Scientist: What does the starting design hold on to? It is an antibody Fv against the CRISPR-associated endonuclease Cas2 from Bacteroides.

Target: MSKKKKFYVVVYDIRADRSRDKVSKLLEKYGIRVNYSVFECLFTEKQLLSVQEKVDKIINKRCDAVIYYHICLDCYTKIIYQPRRIVSPKLVDVV

Starting design: VH: DVQLQESGPSLVKPSQTLSLTCSVTGDSIDNLISSWIRKFPGNRLEYMGYVFGDILQYYNPSLKSRISITRDTSKNQYYLDLNSVTTEDTATYYCANLNQGYWGQGTLVTVSA VL: DIVLTQSPATLSVTPGNSVSLSCRASQSVYRLLHWYQQKSHESPRLLIKFAKYLESGIPSRFSGSGSGTDFTLSINSVETEDFGMYFCQQSDTRLTTFGGGTKLEIK

Colleague: These structures and binding changes are computational predictions, unconfirmed by measurement. Numbering runs sequentially along each chain, with HC and LC marking the binder's heavy and light chains.

HC Ile33, Tyr50, Phe52 and Leu56 cover a largely hydrophobic patch around target Ile32 and Leu42. LC Arg31, Lys49 and Glu55 form salt bridges to a charged target helix, at Asp21, Glu28 and Lys25 respectively.

Scientist: Could HC p.Asp54Tyr, HC p.Gln57Phe and LC p.Ser91Asp give a tighter hold?

Colleague: No, the predicted hold stays similar, so the template, our best design so far, is unchanged. Previously unengaged, HC position 54 now hydrogen-bonds to target Lys5's backbone. LC Asp91 turns a glancing contact with target Arg33 into a salt bridge, but sits near target Glu28, where repulsion may offset the gain.

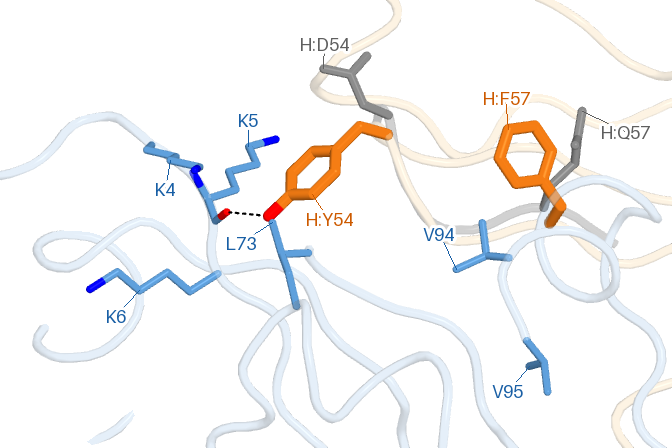
HC p.Gln57Phe and p.Asp54Tyr, old side chains gray and new orange, with target Lys5, Leu73 and Val94 in blue. The close-ups each come from a single predicted structure, whose polar contacts are dashed; a bond that most other predictions lack is treated as absent in the text.

Scientist: What is your best estimate for LC p.Thr93Asn: does it strengthen, weaken or preserve binding?

Colleague: It strengthens predicted binding, and this mutant becomes the template. In CDR-L3, threonine has no lasting target contact, while asparagine just grazes target Arg33 and Val34. HC Gln57 also comes to rest against target Lys90. These modest changes don't clearly explain the gain.

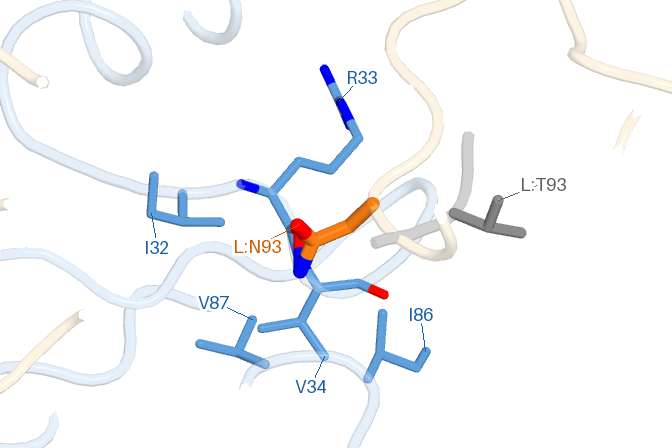
LC p.Thr93Asn with target Ile32, Arg33 and Val34.

Scientist: True or false: combining HC p.Tyr50Phe, p.Phe52Glu and p.Gln100Tyr strengthens binding.

Colleague: False; predicted binding gets far weaker. The original residues meet target Ile32, Tyr30 and Leu42, and Lys29, respectively, but the mutant cannot be placed reliably. Putting glutamate against a hydrophobic patch is a plausible cause, though the three mutations aren't separated here.

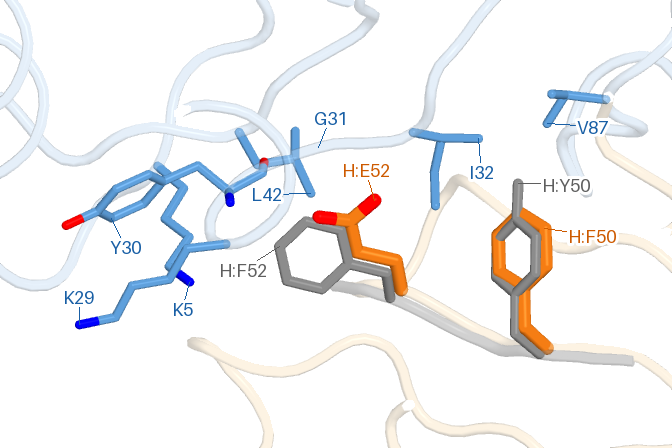
HC p.Phe52Glu and p.Tyr50Phe, superimposed on the template's pose, with target Tyr30, Ile32 and Leu42.

Scientist: Good or bad for binding: HC p.Ile33Leu?

Colleague: Very bad, by prediction. Isoleucine in CDR-H1 lies against target Gly31 and Ile32. Leucine keeps only Ile32, the binder shifts, and HC Asn31 loses a hydrogen bond to target Gln47. Both side chains are hydrophobic and equal in size, so shape probably matters.

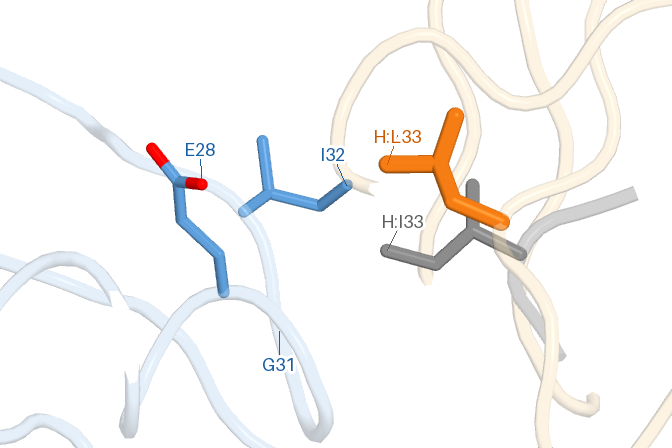
HC p.Ile33Leu with target Glu28, Gly31 and Ile32.

Scientist: Does HC p.Leu56Phe make the association less stable?

Colleague: Yes, far less stable as modelled. This CDR-H2 leucine nestles against Phe7 and Leu42 on the target's strands. Phenylalanine yields no trustworthy arrangement, suggesting that its larger, rigid ring doesn't fit.

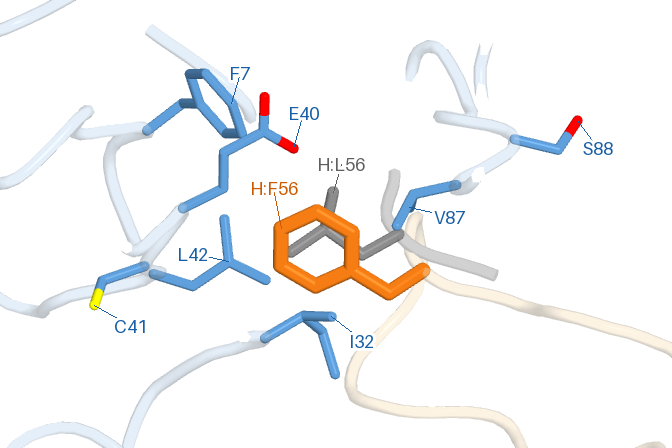
HC p.Leu56Phe with target Phe7, Glu40 and Leu42.

Scientist: If we introduce HC p.Gln57Ile, LC p.Tyr30His and LC p.Asp92Leu, should we expect improvement?

Colleague: Yes, improvement is expected, and all three enter the template. LC Leu92 leans on target Tyr36, whereas aspartate had no steady partner, and LC His30 retains tyrosine's contact with that ring. HC position 57 trades target Lys90 for a faint contact with Pro89. Elsewhere, HC Asn99 gains a hydrogen bond to target Gly31's backbone. Nonpolar cover for Tyr36 may help, but no mutation can take sole credit.

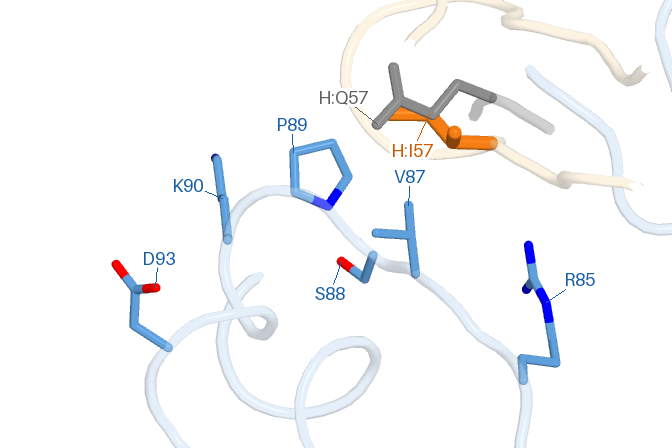
HC p.Gln57Ile with target Pro89 and Lys90.

Scientist: Could HC p.Leu98Ile, HC p.Asn99Gln and LC p.Leu95Phe tighten the hold?

Colleague: No, a looser hold is predicted. HC Asn99 in CDR-H3 hydrogen-bonds to the backbone of target Glu28 and Gly31. Glutamine, one carbon longer, still touches Glu28 but loses those bonds. That may outweigh LC Phe95's new contact with target Ile86. HC position 98 stays unengaged.

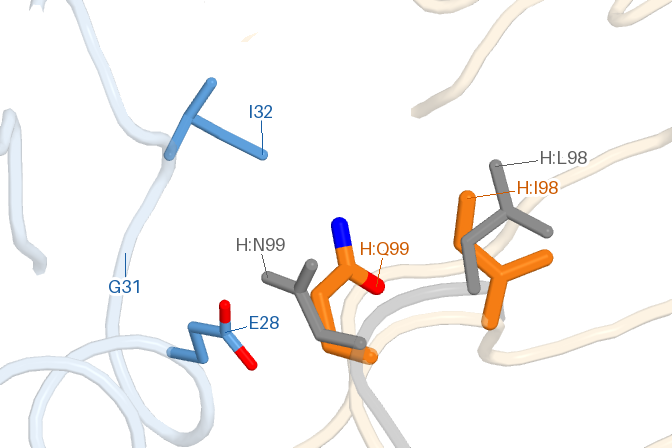
HC p.Asn99Gln and p.Leu98Ile with target Glu28, Gly31 and Ile32.

Scientist: What is your estimate for HC p.Tyr58Gly?

Colleague: It preserves predicted binding, and the template stays. Tyrosine only skims target Arg85, and glycine skims Ile86, so the ring seems dispensable. HC Asn99 loses its bond to target Gly31, while backbone hydrogen bonds appear elsewhere, perhaps compensating.

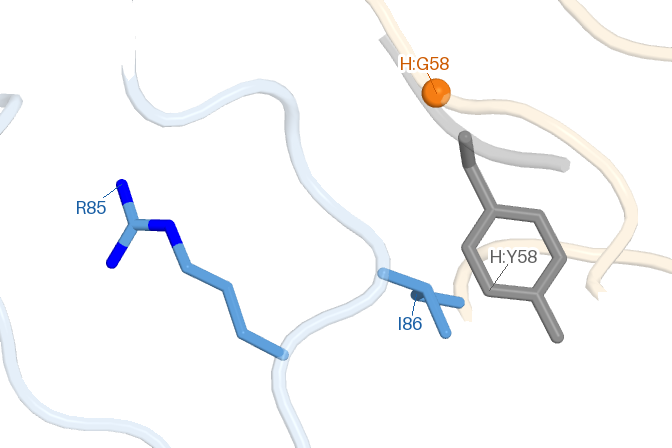
HC p.Tyr58Gly with target Arg85 and Ile86.

Scientist: True or false: HC p.Phe52Glu alone strengthens binding.

Colleague: False; computed binding is far weaker, with no dependable placement. Phenylalanine covers target Tyr30, Gly31 and Leu42, where burying a carboxylate is probably costly. This mutation could by itself account for the decline of the earlier mutant containing it.

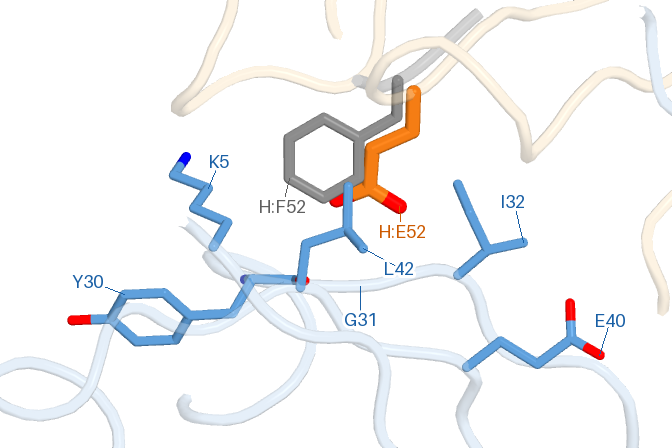
HC p.Phe52Glu, superimposed on the template's pose, with target Tyr30, Gly31 and Leu42.

Scientist: Good or bad: HC p.Leu56Ile, HC p.Asn99Ile and LC p.Phe50Leu?

Colleague: Bad, the prediction says. HC Ile56 keeps leucine's partners and adds target Ile32, but the nonpolar HC Ile99 loses asparagine's hydrogen bonds. LC Phe50 spans target Asp21, Ser24, Lys25 and Glu28, while leucine reaches only Asp21 and Lys25. Either loss could be responsible.

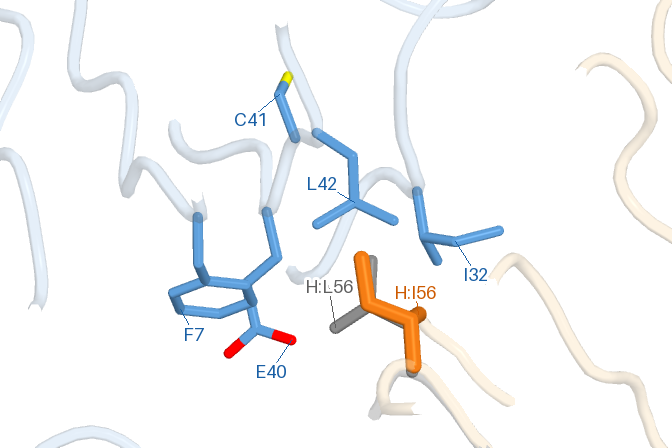
HC p.Leu56Ile with target Phe7, Ile32, Glu40 and Leu42.

Scientist: Do HC p.Gly53Ser, HC p.Asn99Arg and LC p.Ser91Thr destabilize the association?

Colleague: Yes, the modelled association is less stable. HC Arg99 bonds to target Lys29's backbone instead of Glu28 and Gly31, and the other mutated positions remain marginal. HC Asn31's bond to target Lys5 also goes, along with some CDR-H2 packing, so the cost may be shared.

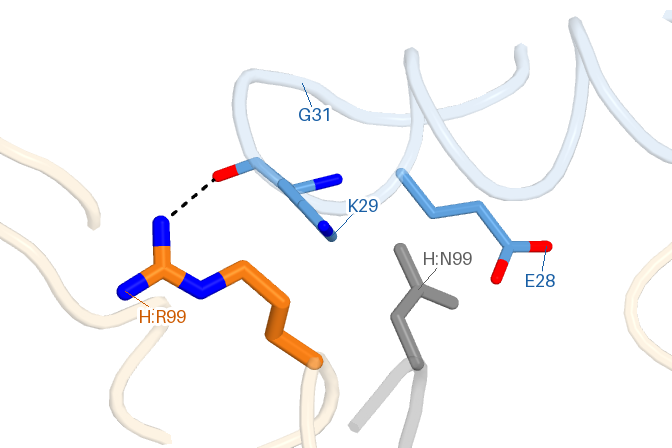
HC p.Asn99Arg with target Glu28, Lys29 and Gly31.

Scientist: Should we expect improvement from HC p.Ile55Arg, HC p.Asn99His and LC p.Glu55Gly?

Colleague: No, expect a decline. HC Arg55 gains hydrogen bonds to target Lys5 and Tyr76 but gives up isoleucine's contact with Phe7. HC His99 lacks asparagine's bonds to the target backbone, and LC Gly55 removes the salt bridge to target Lys25. Together, the losses apparently dominate.

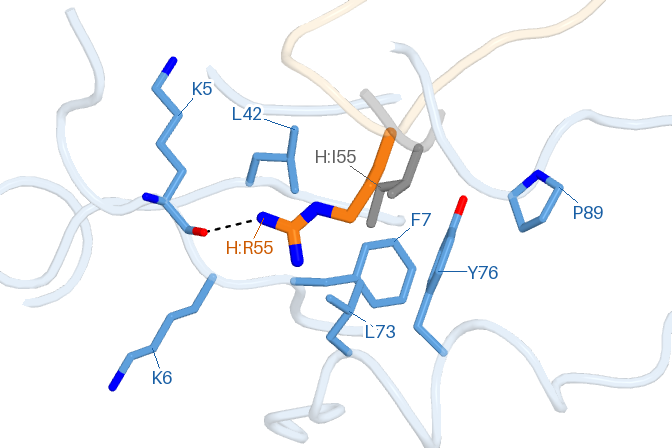
HC p.Ile55Arg with target Lys5, Phe7, Leu42 and Tyr76.

Scientist: Could HC p.Gly53Tyr, HC p.Tyr58Phe and LC p.Arg31Leu give a tighter hold?

Colleague: No, the computed hold stays similar, and none is carried forward. Two marginal positions engage: HC Tyr53 with target Lys5 and Leu42, and HC Phe58 with target Ile86. However, LC Leu31 forfeits arginine's salt bridges to target Asp17 and Asp21. Gains and losses may cancel.

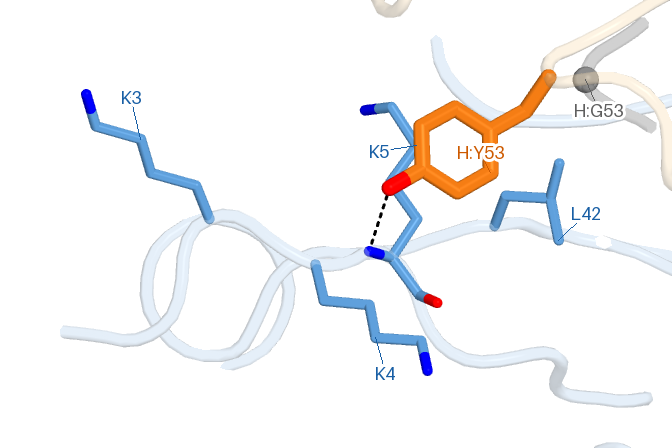
HC p.Gly53Tyr with target Lys5 and Leu42.

Scientist: Would you estimate that HC p.Ile33Val, p.Ile55Leu and p.Tyr59His strengthen, weaken or preserve binding?

Colleague: They preserve it, by this prediction, leaving the template unchanged. HC Val33 keeps target Ile32 but loses Gly31, HC Leu55 keeps target Leu42 and Tyr76 but loses Phe7, and HC position 59 remains unengaged. Leucine at HC position 33 also loses Gly31, so that alone can't explain its failure. The beta branch shared by valine and isoleucine may be what fits.

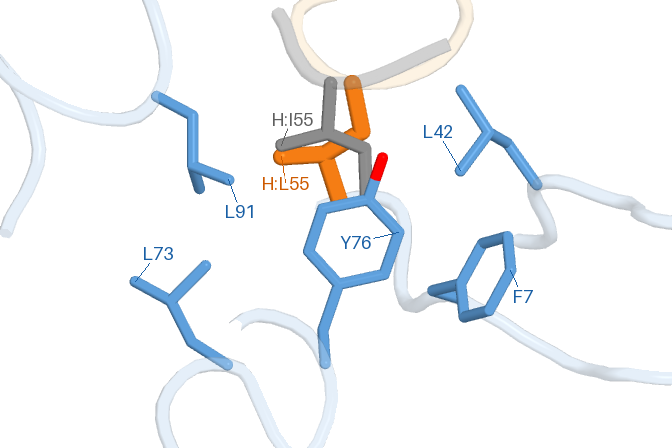
HC p.Ile55Leu with target Phe7, Leu42 and Tyr76.

Scientist: True or false: HC p.Asn31Tyr strengthens binding.

Colleague: False; predicted binding gets weaker. Asparagine hydrogen-bonds to target Lys5, whereas tyrosine merely rests against it. The preceding mutant loses that bond without a net decline, so the ring's bulk may contribute.

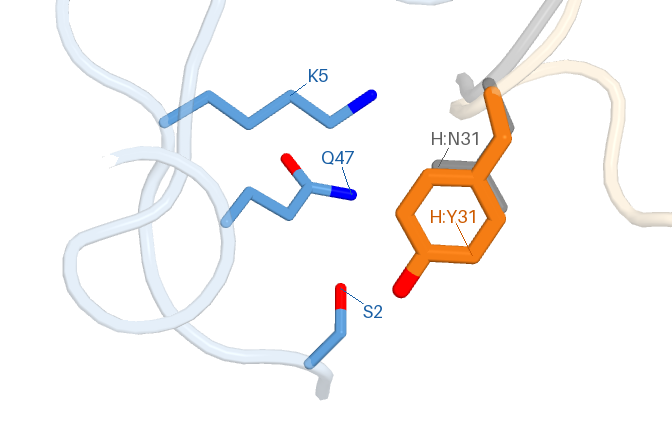
HC p.Asn31Tyr with target Ser2, Lys5 and Gln47.

Scientist: Good or bad: HC p.Asn31Asp, p.Gly53Asp and p.Asn99Asp?

Colleague: Very bad for predicted binding. The binder sits differently, and the asparagines' bonds to target Lys5, Glu28 and Gly31 disappear. The aspartates instead pair with target Lys25, Arg18, Lys22 and Lys57, while HC Asp99 approaches the like-charged target Glu53. These salt bridges seem a poor substitute for the original fit.

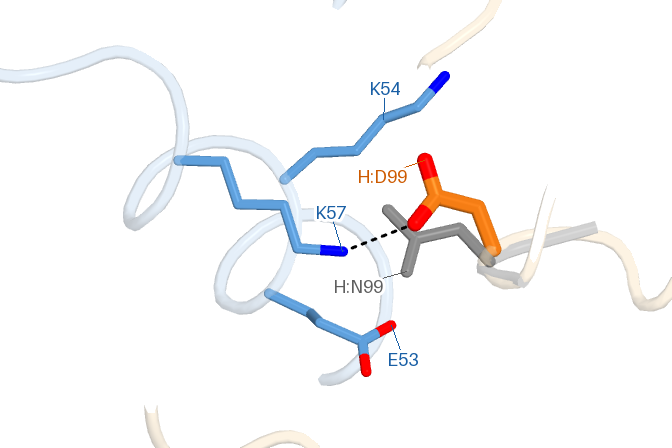
HC p.Asn99Asp, with the template superimposed on the new pose, and target Glu53, Lys54 and Lys57.

Scientist: Which design comes out best overall?

Colleague: The one carrying HC p.Gln57Ile and LC p.Tyr30His, p.Asp92Leu and p.Thr93Asn. It is predicted to be far better than the start, with moderate confidence in its interface.

Final design: VH: DVQLQESGPSLVKPSQTLSLTCSVTGDSIDNLISSWIRKFPGNRLEYMGYVFGDILIYYNPSLKSRISITRDTSKNQYYLDLNSVTTEDTATYYCANLNQGYWGQGTLVTVSA VL: DIVLTQSPATLSVTPGNSVSLSCRASQSVHRLLHWYQQKSHESPRLLIKFAKYLESGIPSRFSGSGSGTDFTLSINSVETEDFGMYFCQQSLNRLTTFGGGTKLEIK

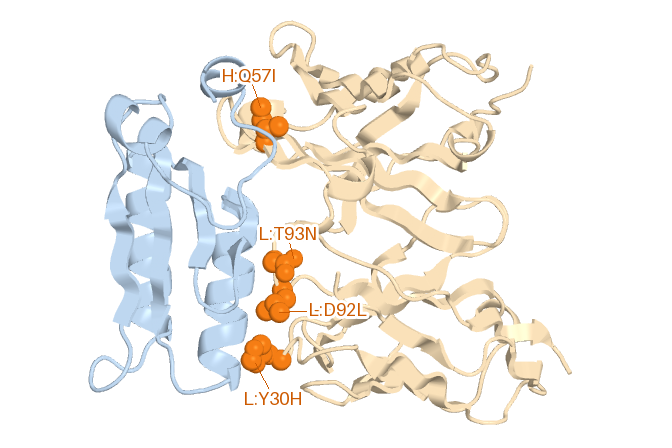
The final complex, target pale blue and binder pale orange, with side chains that differ from the start as orange spheres.

Scientist: So what does this target want from a binder?

Colleague: The predictions favor closely fitted hydrophobic residues over target Phe7, Ile32 and Leu42: phenylalanine at HC 52, leucine at HC 56 and a beta-branched side chain at HC 33. They favor asparagine at HC 31 for target Lys5, and probably at HC 99 for the target backbone. Every mutant replacing HC Asn99 declines, though each carries other mutations too.

The favored light chain has Asn93, places His30 and Leu92 against target Tyr36, and meets the target helix with Phe50 and complementary charges, although LC Arg31 appears replaceable alongside other changes.

The predictions argue against glutamate at HC 52, phenylalanine at HC 56, leucine at HC 33, tyrosine at HC 31, and aspartates together at HC 31, 53 and 99.